A binder for this site on a bacterial HD domain-containing protein has to solve a mixed chemical problem. Aliphatic and aromatic side chains from helices and loops lie beside histidines, serines and charged residues, so nonpolar surface must be covered without stranding polar groups away from water. All structures and binding outcomes described here were computed, and none was measured.

Target sequence: MVTTTGIIELFFRRGDSEYGGEAVTQREHALQAASLALQADAKPSLIVAALLHDVGHLLHDLPDDAPDSGVDDHHESSGYHFLRPLFPDAVTEPVRMHVAAKRYLCAIDPDYRDSLSEPSRVSLELQGGPMTAEEAERFIGQPFAEDAVRLRKWDDEAKIAGLETPPLERFAEFLDQVLASEARQ

Starting minibinder, 71 residues: MSDEKLTPEERAVYRVEQFDADKMTDLDELRGMQLFFEMFAEYFGGKESEAYKRVRRRIEELEREAKEAAQ

Each design was made from the baseline, the best design up to that point, and compared with it. Edits always refer to binder residues.

## Design 1: Positions 12 and 34

A12F enlarged an alanine that lay against target P85 and L86, and Q34I replaced a residue with no consistent contact. The design was expected to be a much weaker binder. It had no reliable placement on the target, possibly because phenylalanine did not fit where alanine had.

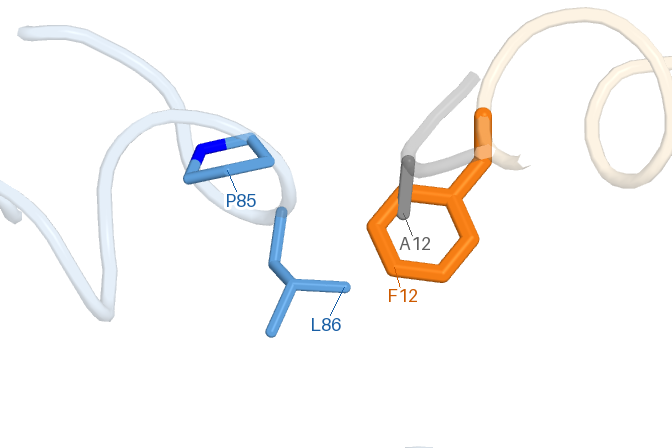
A12F is overlaid on the earlier pose beside target P85 and L86, with the old side chain gray, the new one orange and target residues blue. Only one of the repeated predictions is pictured each time, with dashes for its possible hydrogen bonds; a bond that most other predictions lack is treated as absent in the text.

## Design 2: Positions 9, 34, 35 and 36

E9L removed hydrogen bonds to target T3, while L35E and F36A replaced residues that together covered target L10, L59, F82, P85 and L86. With Q34M added, a much weaker binder was expected. The binding geometry was uncertain, and lost nonpolar coverage was one plausible cause.

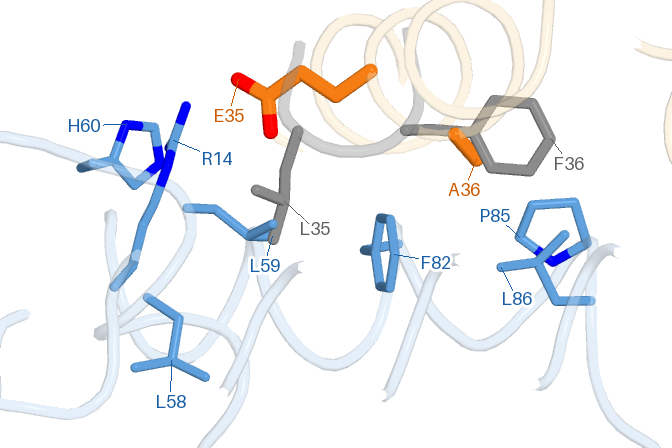
L35E and F36A are shown with target L59, F82, P85 and L86.

## Design 3: Positions 4, 8, 38 and 52

E4H changed a neighbor of target Q185, P8M a proline against target M1, L179 and A183, and E38I the salt-bridge partner of target R14. Y52K lay outside the interface. This combination was expected to be a weaker binder, but without a dependable pose the cause could not be traced.

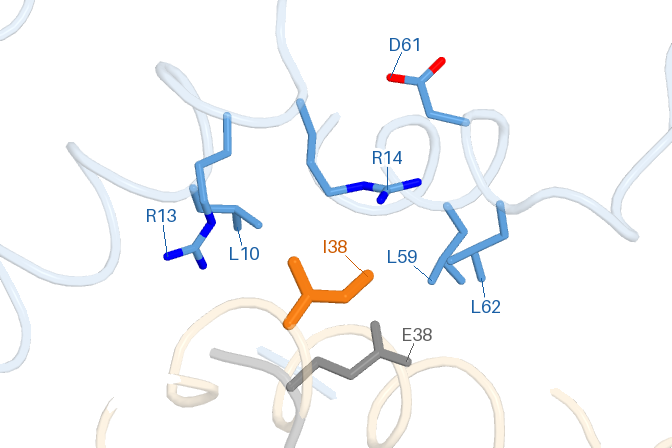
E38I is shown with target R13, R14, L59 and D61.

## Design 4: Positions 34, 35, 39 and 43

In helix 2, L35G removed a side chain resting on target L10, L59 and F82, and M39F replaced one against target G6, I7, L10 and F82. Q34H changed a noncontacting residue, and Y43V one that grazed target V2. The result was expected to be a stronger binder and became the baseline.

Binder F39 lay against target L10, R13 and R14, while G35 only brushed target L59 and F82. Binder E38 gained a salt bridge to target R13, and F40 reached target G6. Redistributing bulk may have seated the helix better, although no single edit could be credited.

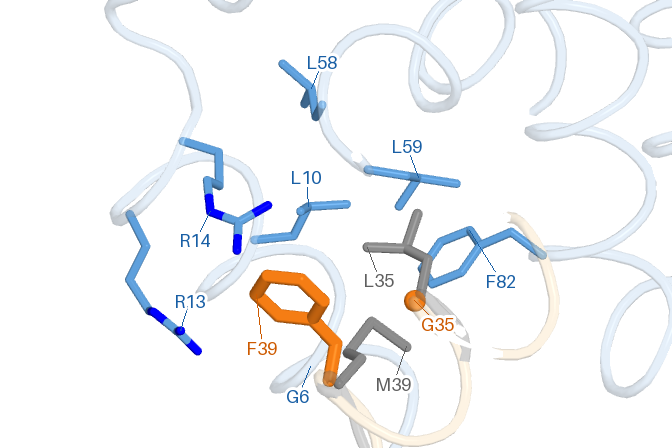
M39F and L35G are shown with target L10, R13, R14, L59 and F82.

## Design 5: Positions 3, 6, 9 and 35

D3F changed a noncontacting loop residue. L6I, E9W and G35R replaced light contacts with, respectively, target A183, the M1/T3/L86 cluster and the L59/F82 pair. The prediction was for a much weaker binder. Binder R35 met target L59, but the pose shifted and binder R11 lost its salt bridge to target E182. Arginine may have been ill suited to this nonpolar patch.

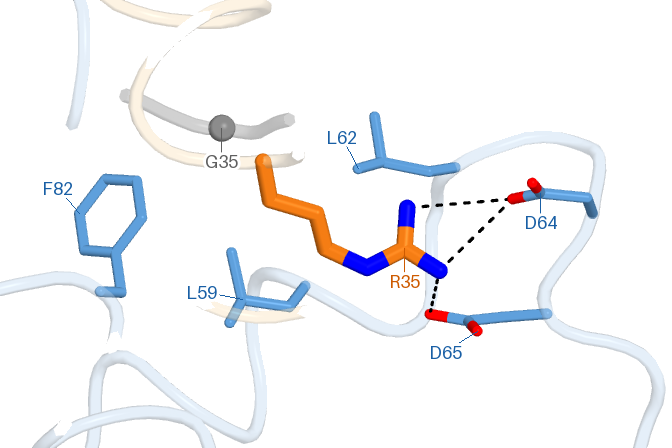
G35R is shown with target L59, D64, D65 and F82.

## Design 6: Positions 3 and 38

D3N neutralized the same loop residue, and E38M removed salt bridges to target R13 and R14. The design was expected to be a stronger binder, and both edits were carried forward.

Neither new side chain held a steady contact. In a shifted pose, binder R15 took over the target E182 salt bridge from binder R11, while binder V16 and F36 gained packing against target P85 and F82, respectively. The benefit therefore seemed indirect.

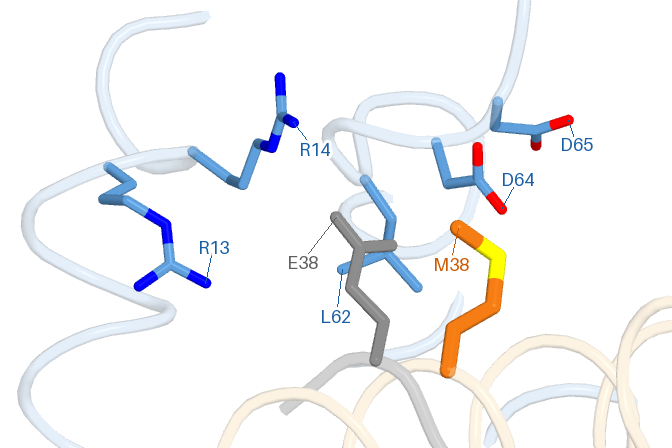
E38M is shown with target R13, R14, D64 and D65.

## Design 7: Positions 8, 11, 15 and 29

P8L, R11M and R15K altered the face of helix 1 that met target P85, L179, E182 and A183, and E29Y replaced a neighbor of target H81. Together they were expected to give a much weaker binder. No trustworthy pose emerged, perhaps because the arginines' hydrogen bonds to the target backbone were hard to replace.

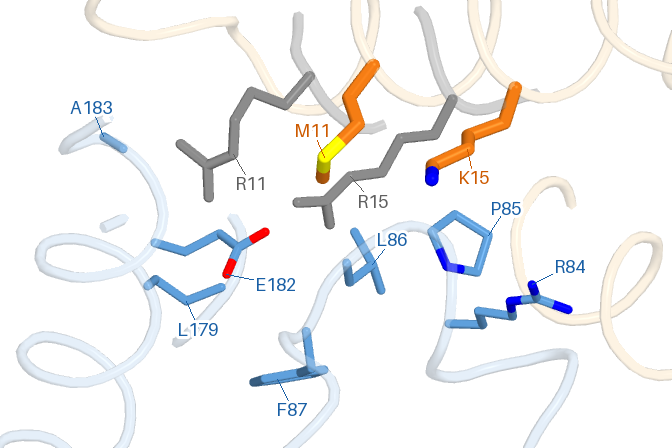
R15K and R11M are overlaid on the earlier pose near target P85, L179 and E182.

## Design 8: Positions 35, 36, 39 and 43

G35E added charge beside target L59 and F82, and F36A removed a ring from target F82, P85 and L86. F39M replaced a ring against target G6, I7, F82 and L86, while V43L enlarged a neighbor of target V2. A weaker binder was expected.

Binder E35 hydrogen-bonded to target S78 and the H60 backbone, and the other new side chains all reached target F82. However, the pose moved and binder D28 left target H74 and S77. The new contacts apparently did not repay the loss of that anchor and both rings.

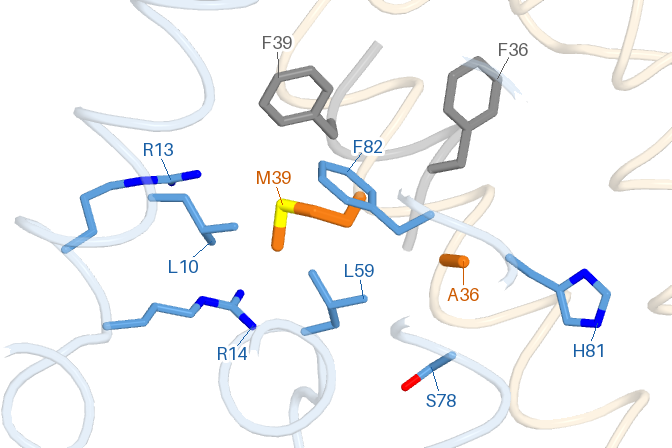
F39M and F36A are shown with target L10, L59, S78, H81 and F82.

## Design 9: Positions 34, 36, 38 and 42

F36A again removed the ring against target F82, and E42L eliminated a salt bridge to target R13. H34V and M38H changed noncontacting residues. This design was expected to be a much weaker binder. Its placement was unresolved, plausibly because nonpolar packing and a charge pair were lost together.

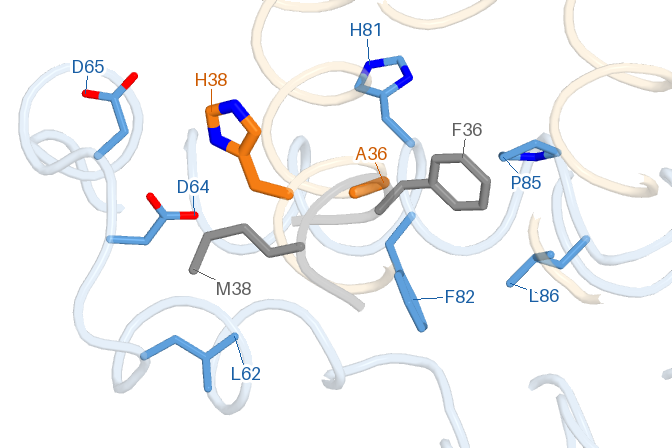
F36A and M38H are shown with target D64, F82, P85 and L86.

## Design 10: Positions 11, 28, 32 and 34

D28W replaced the hydrogen-bond partner of target H74, and G32I enlarged a glycine close to target L59, S78, H81 and F82. R11K altered a residue bonded to the target L179 backbone, and H34K a noncontacting one. The expectation was a much weaker binder. Binder W28 and I32 both met target H81 in a different pose, suggesting that the original arrangement could not accommodate their bulk.

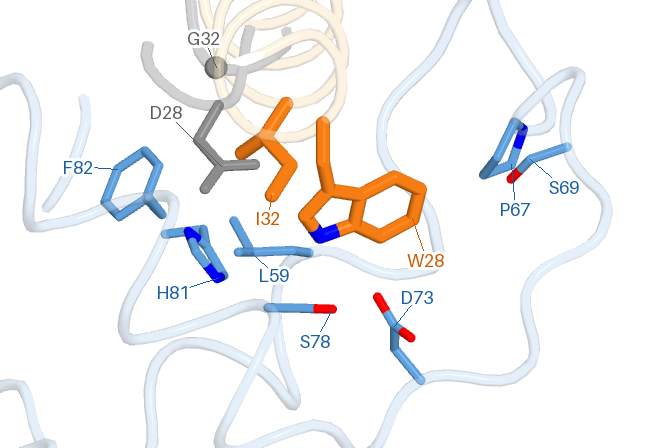
D28W and G32I are shown near target S78, H81 and F82, with the old binder overlaid on the new pose.

## Design 11: Positions 11, 29, 36 and 44

R11K recurred beside target L179, along with E29Y at target H81, F36Y at target F82, P85 and L86, and F44D at target V2. These edits were expected to make a much weaker binder. The model settled on no clear pose; polar groups at formerly nonpolar contacts may have been costly to bury.

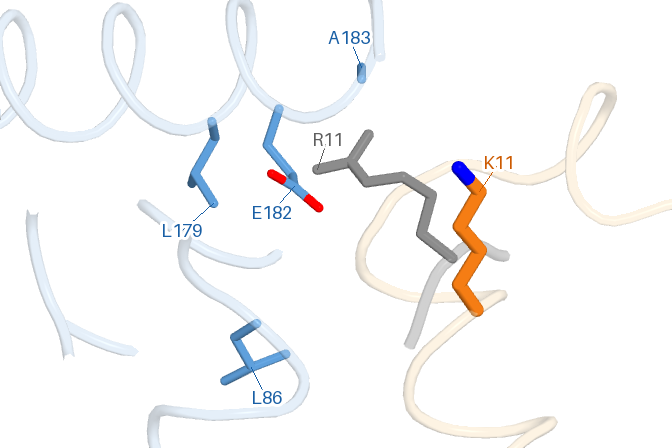
R11K is shown with target L179, E182 and A183.

## Design 12: Positions 6, 16, 42 and 52

L6A trimmed a faint contact with target A183, V16L enlarged a residue against target P85, and E42K reversed the charge paired with target R13. Y52R lay off the interface. A much weaker binder was predicted, with no reliable geometry. Repulsion between the lysine and the target arginine could have contributed.

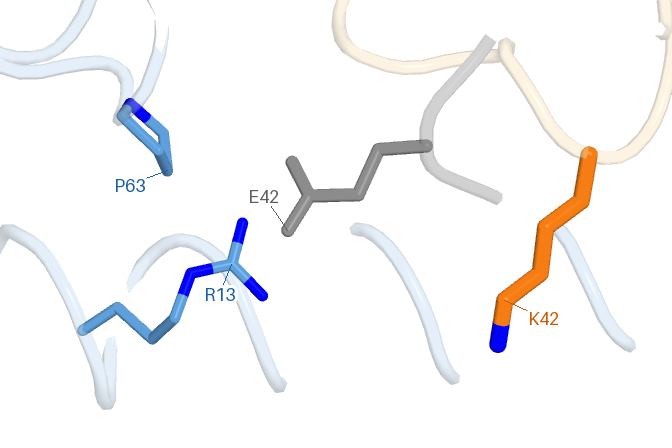
E42K is overlaid on the earlier pose near target R13 and P63.

## Design 13: Positions 33 and 38

M33S shortened a residue that skimmed target H81 and P85, and M38E restored glutamate where methionine had no steady partner. The pair was expected to yield a much weaker binder. Binder S33 still brushed target H81, while binder E38 formed a salt bridge with target R14 but also approached target D61. That repulsion may have mattered, though the contacts hardly explained so large a loss.

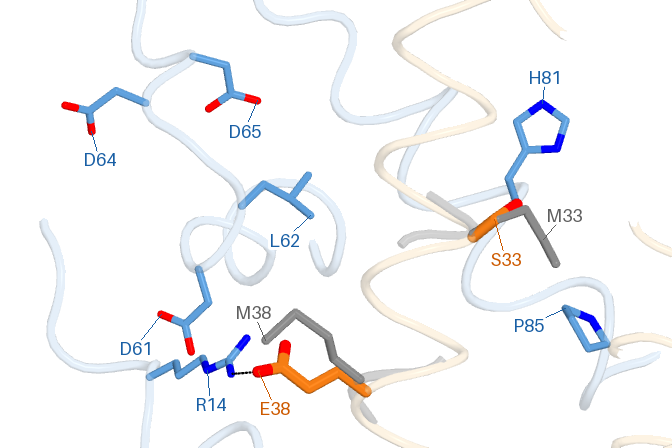
M38E and M33S are shown with target R14, D61, H81 and P85.

## Design 14: Positions 28, 31, 43 and 44

D28I and R31F made nonpolar the residues near target H74/S77 and L59/S78, respectively, while V43D and F44E charged two neighbors of target V2. The design was expected to be a much weaker binder. In a different pose, binder I28 and F31 lay against target V2 and F82, and neither new acid held a contact. Relocating the binder's nonpolar surface probably disrupted its alignment with the target.

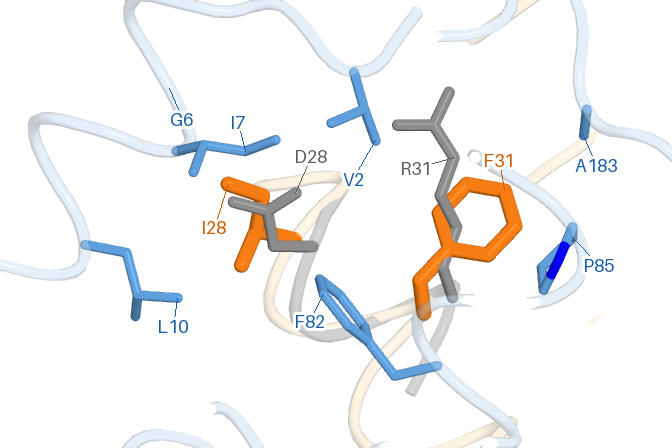
D28I and R31F are shown near target V2, I7, F82 and P85, with the old binder overlaid on the new pose.

## Design 15: Positions 11, 15, 35 and 36

R11A and R15G removed the arginines bonded to the backbone of target L179 and P85. G35V added bulk near target L59, and F36V removed the ring against target F82, P85 and L86. A much weaker binder was expected. It could not be placed with confidence, perhaps reflecting the combined loss of hydrogen bonds and aromatic packing.

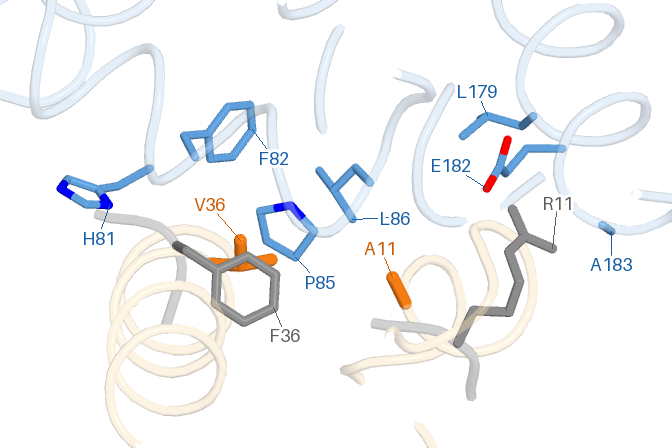
F36V and R11A are shown with target F82, P85, L179 and E182.

## Design 16: Positions 33, 37, 38 and 52

M33S, at the light contact with target H81 and P85, was combined with F37L, M38E and Y52M, all at noncontacting positions. This design was expected to be a stronger binder and became the baseline.

The pose shifted, with binder E38 against target H60, binder E9 hydrogen-bonded to target T3 and binder A12 against target L86. The salt bridge from binder R15 to target E182 was lost. Only F37L and Y52M distinguished this design from design 13, so one or both reversed the outcome. Neither contacted the target steadily, suggesting an effect through the binder's own packing.

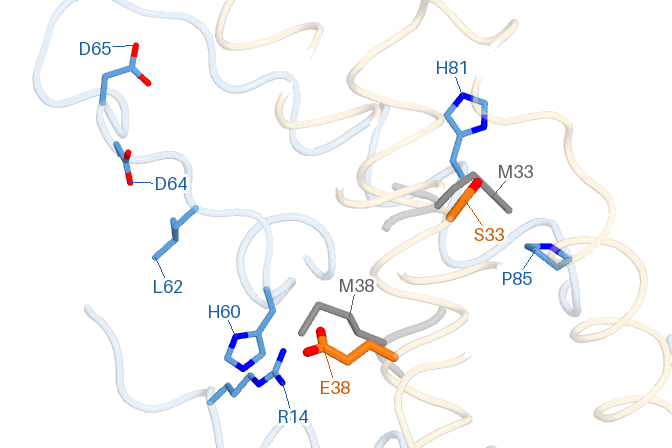
M38E and M33S are shown with target R14, H60, H81 and P85.

## Design 17: Positions 26 and 28

D26H replaced a loop residue that grazed target H81, and D28E lengthened the side chain hydrogen-bonded to target H74 and S77. The result was expected to be a much weaker binder. Binder E28 still touched both residues but made neither hydrogen bond, and binder H26 had no steady contact. Glutamate may have overshot the required geometry, although its effect was not isolated.

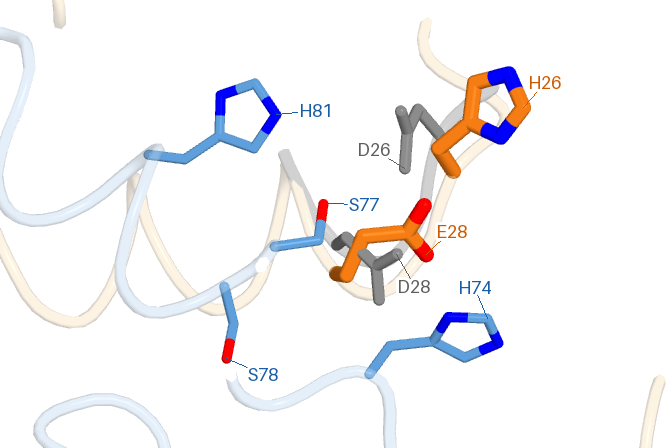
D28E and D26H are shown with target H74, S77 and H81.

## What the target favored

Design 16 was the best overall and was expected to be a much stronger binder than the start. It carried D3N, M33S, Q34H, L35G, F37L, M39F, Y43V and Y52M, with position 38 returned to glutamate.

Final sequence: MSNEKLTPEERAVYRVEQFDADKMTDLDELRGSHGFLEFFAEVFGGKESEAMKRVRRRIEELEREAKEAAQ

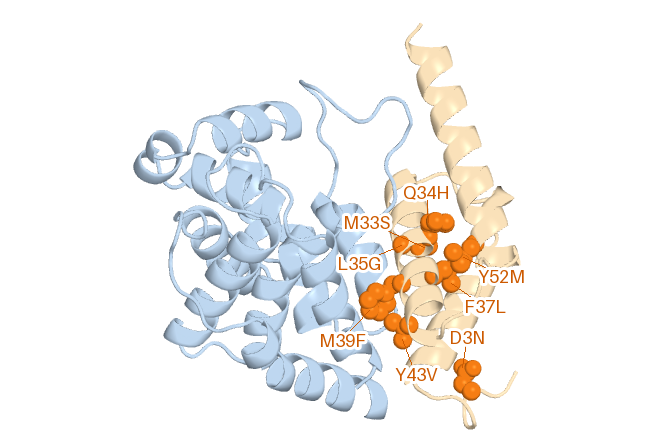
The final complex is shown with the target pale blue, the binder pale orange and side chains that differ from the start as orange spheres.

The predictions favored an aromatic center on helix 2: binder F36 against target F82, P85 and L86, F39 against target G6, I7 and F82, and F40 against target T3 and L86. Compact nonpolar binder residues flanked it, with A12 and V16 at target P85 and V43 at target V2, and glycines were retained at 32 and 35. At the rim, the favored polar pairings were binder D28 with target H74 and S77, E9 with target T3, R15 with the target P85 backbone, and E42 with target R13 or R14.

The predictions disfavored designs that replaced binder F36, D28 or R11, enlarged A12 or either glycine, removed the negative charge at 42, or placed acids against target V2. Because edits always came in groups, these preferences remained inferences. Binder position 38 had no fixed preference, and its history suggested that the seating of the whole binder mattered more than an added salt bridge.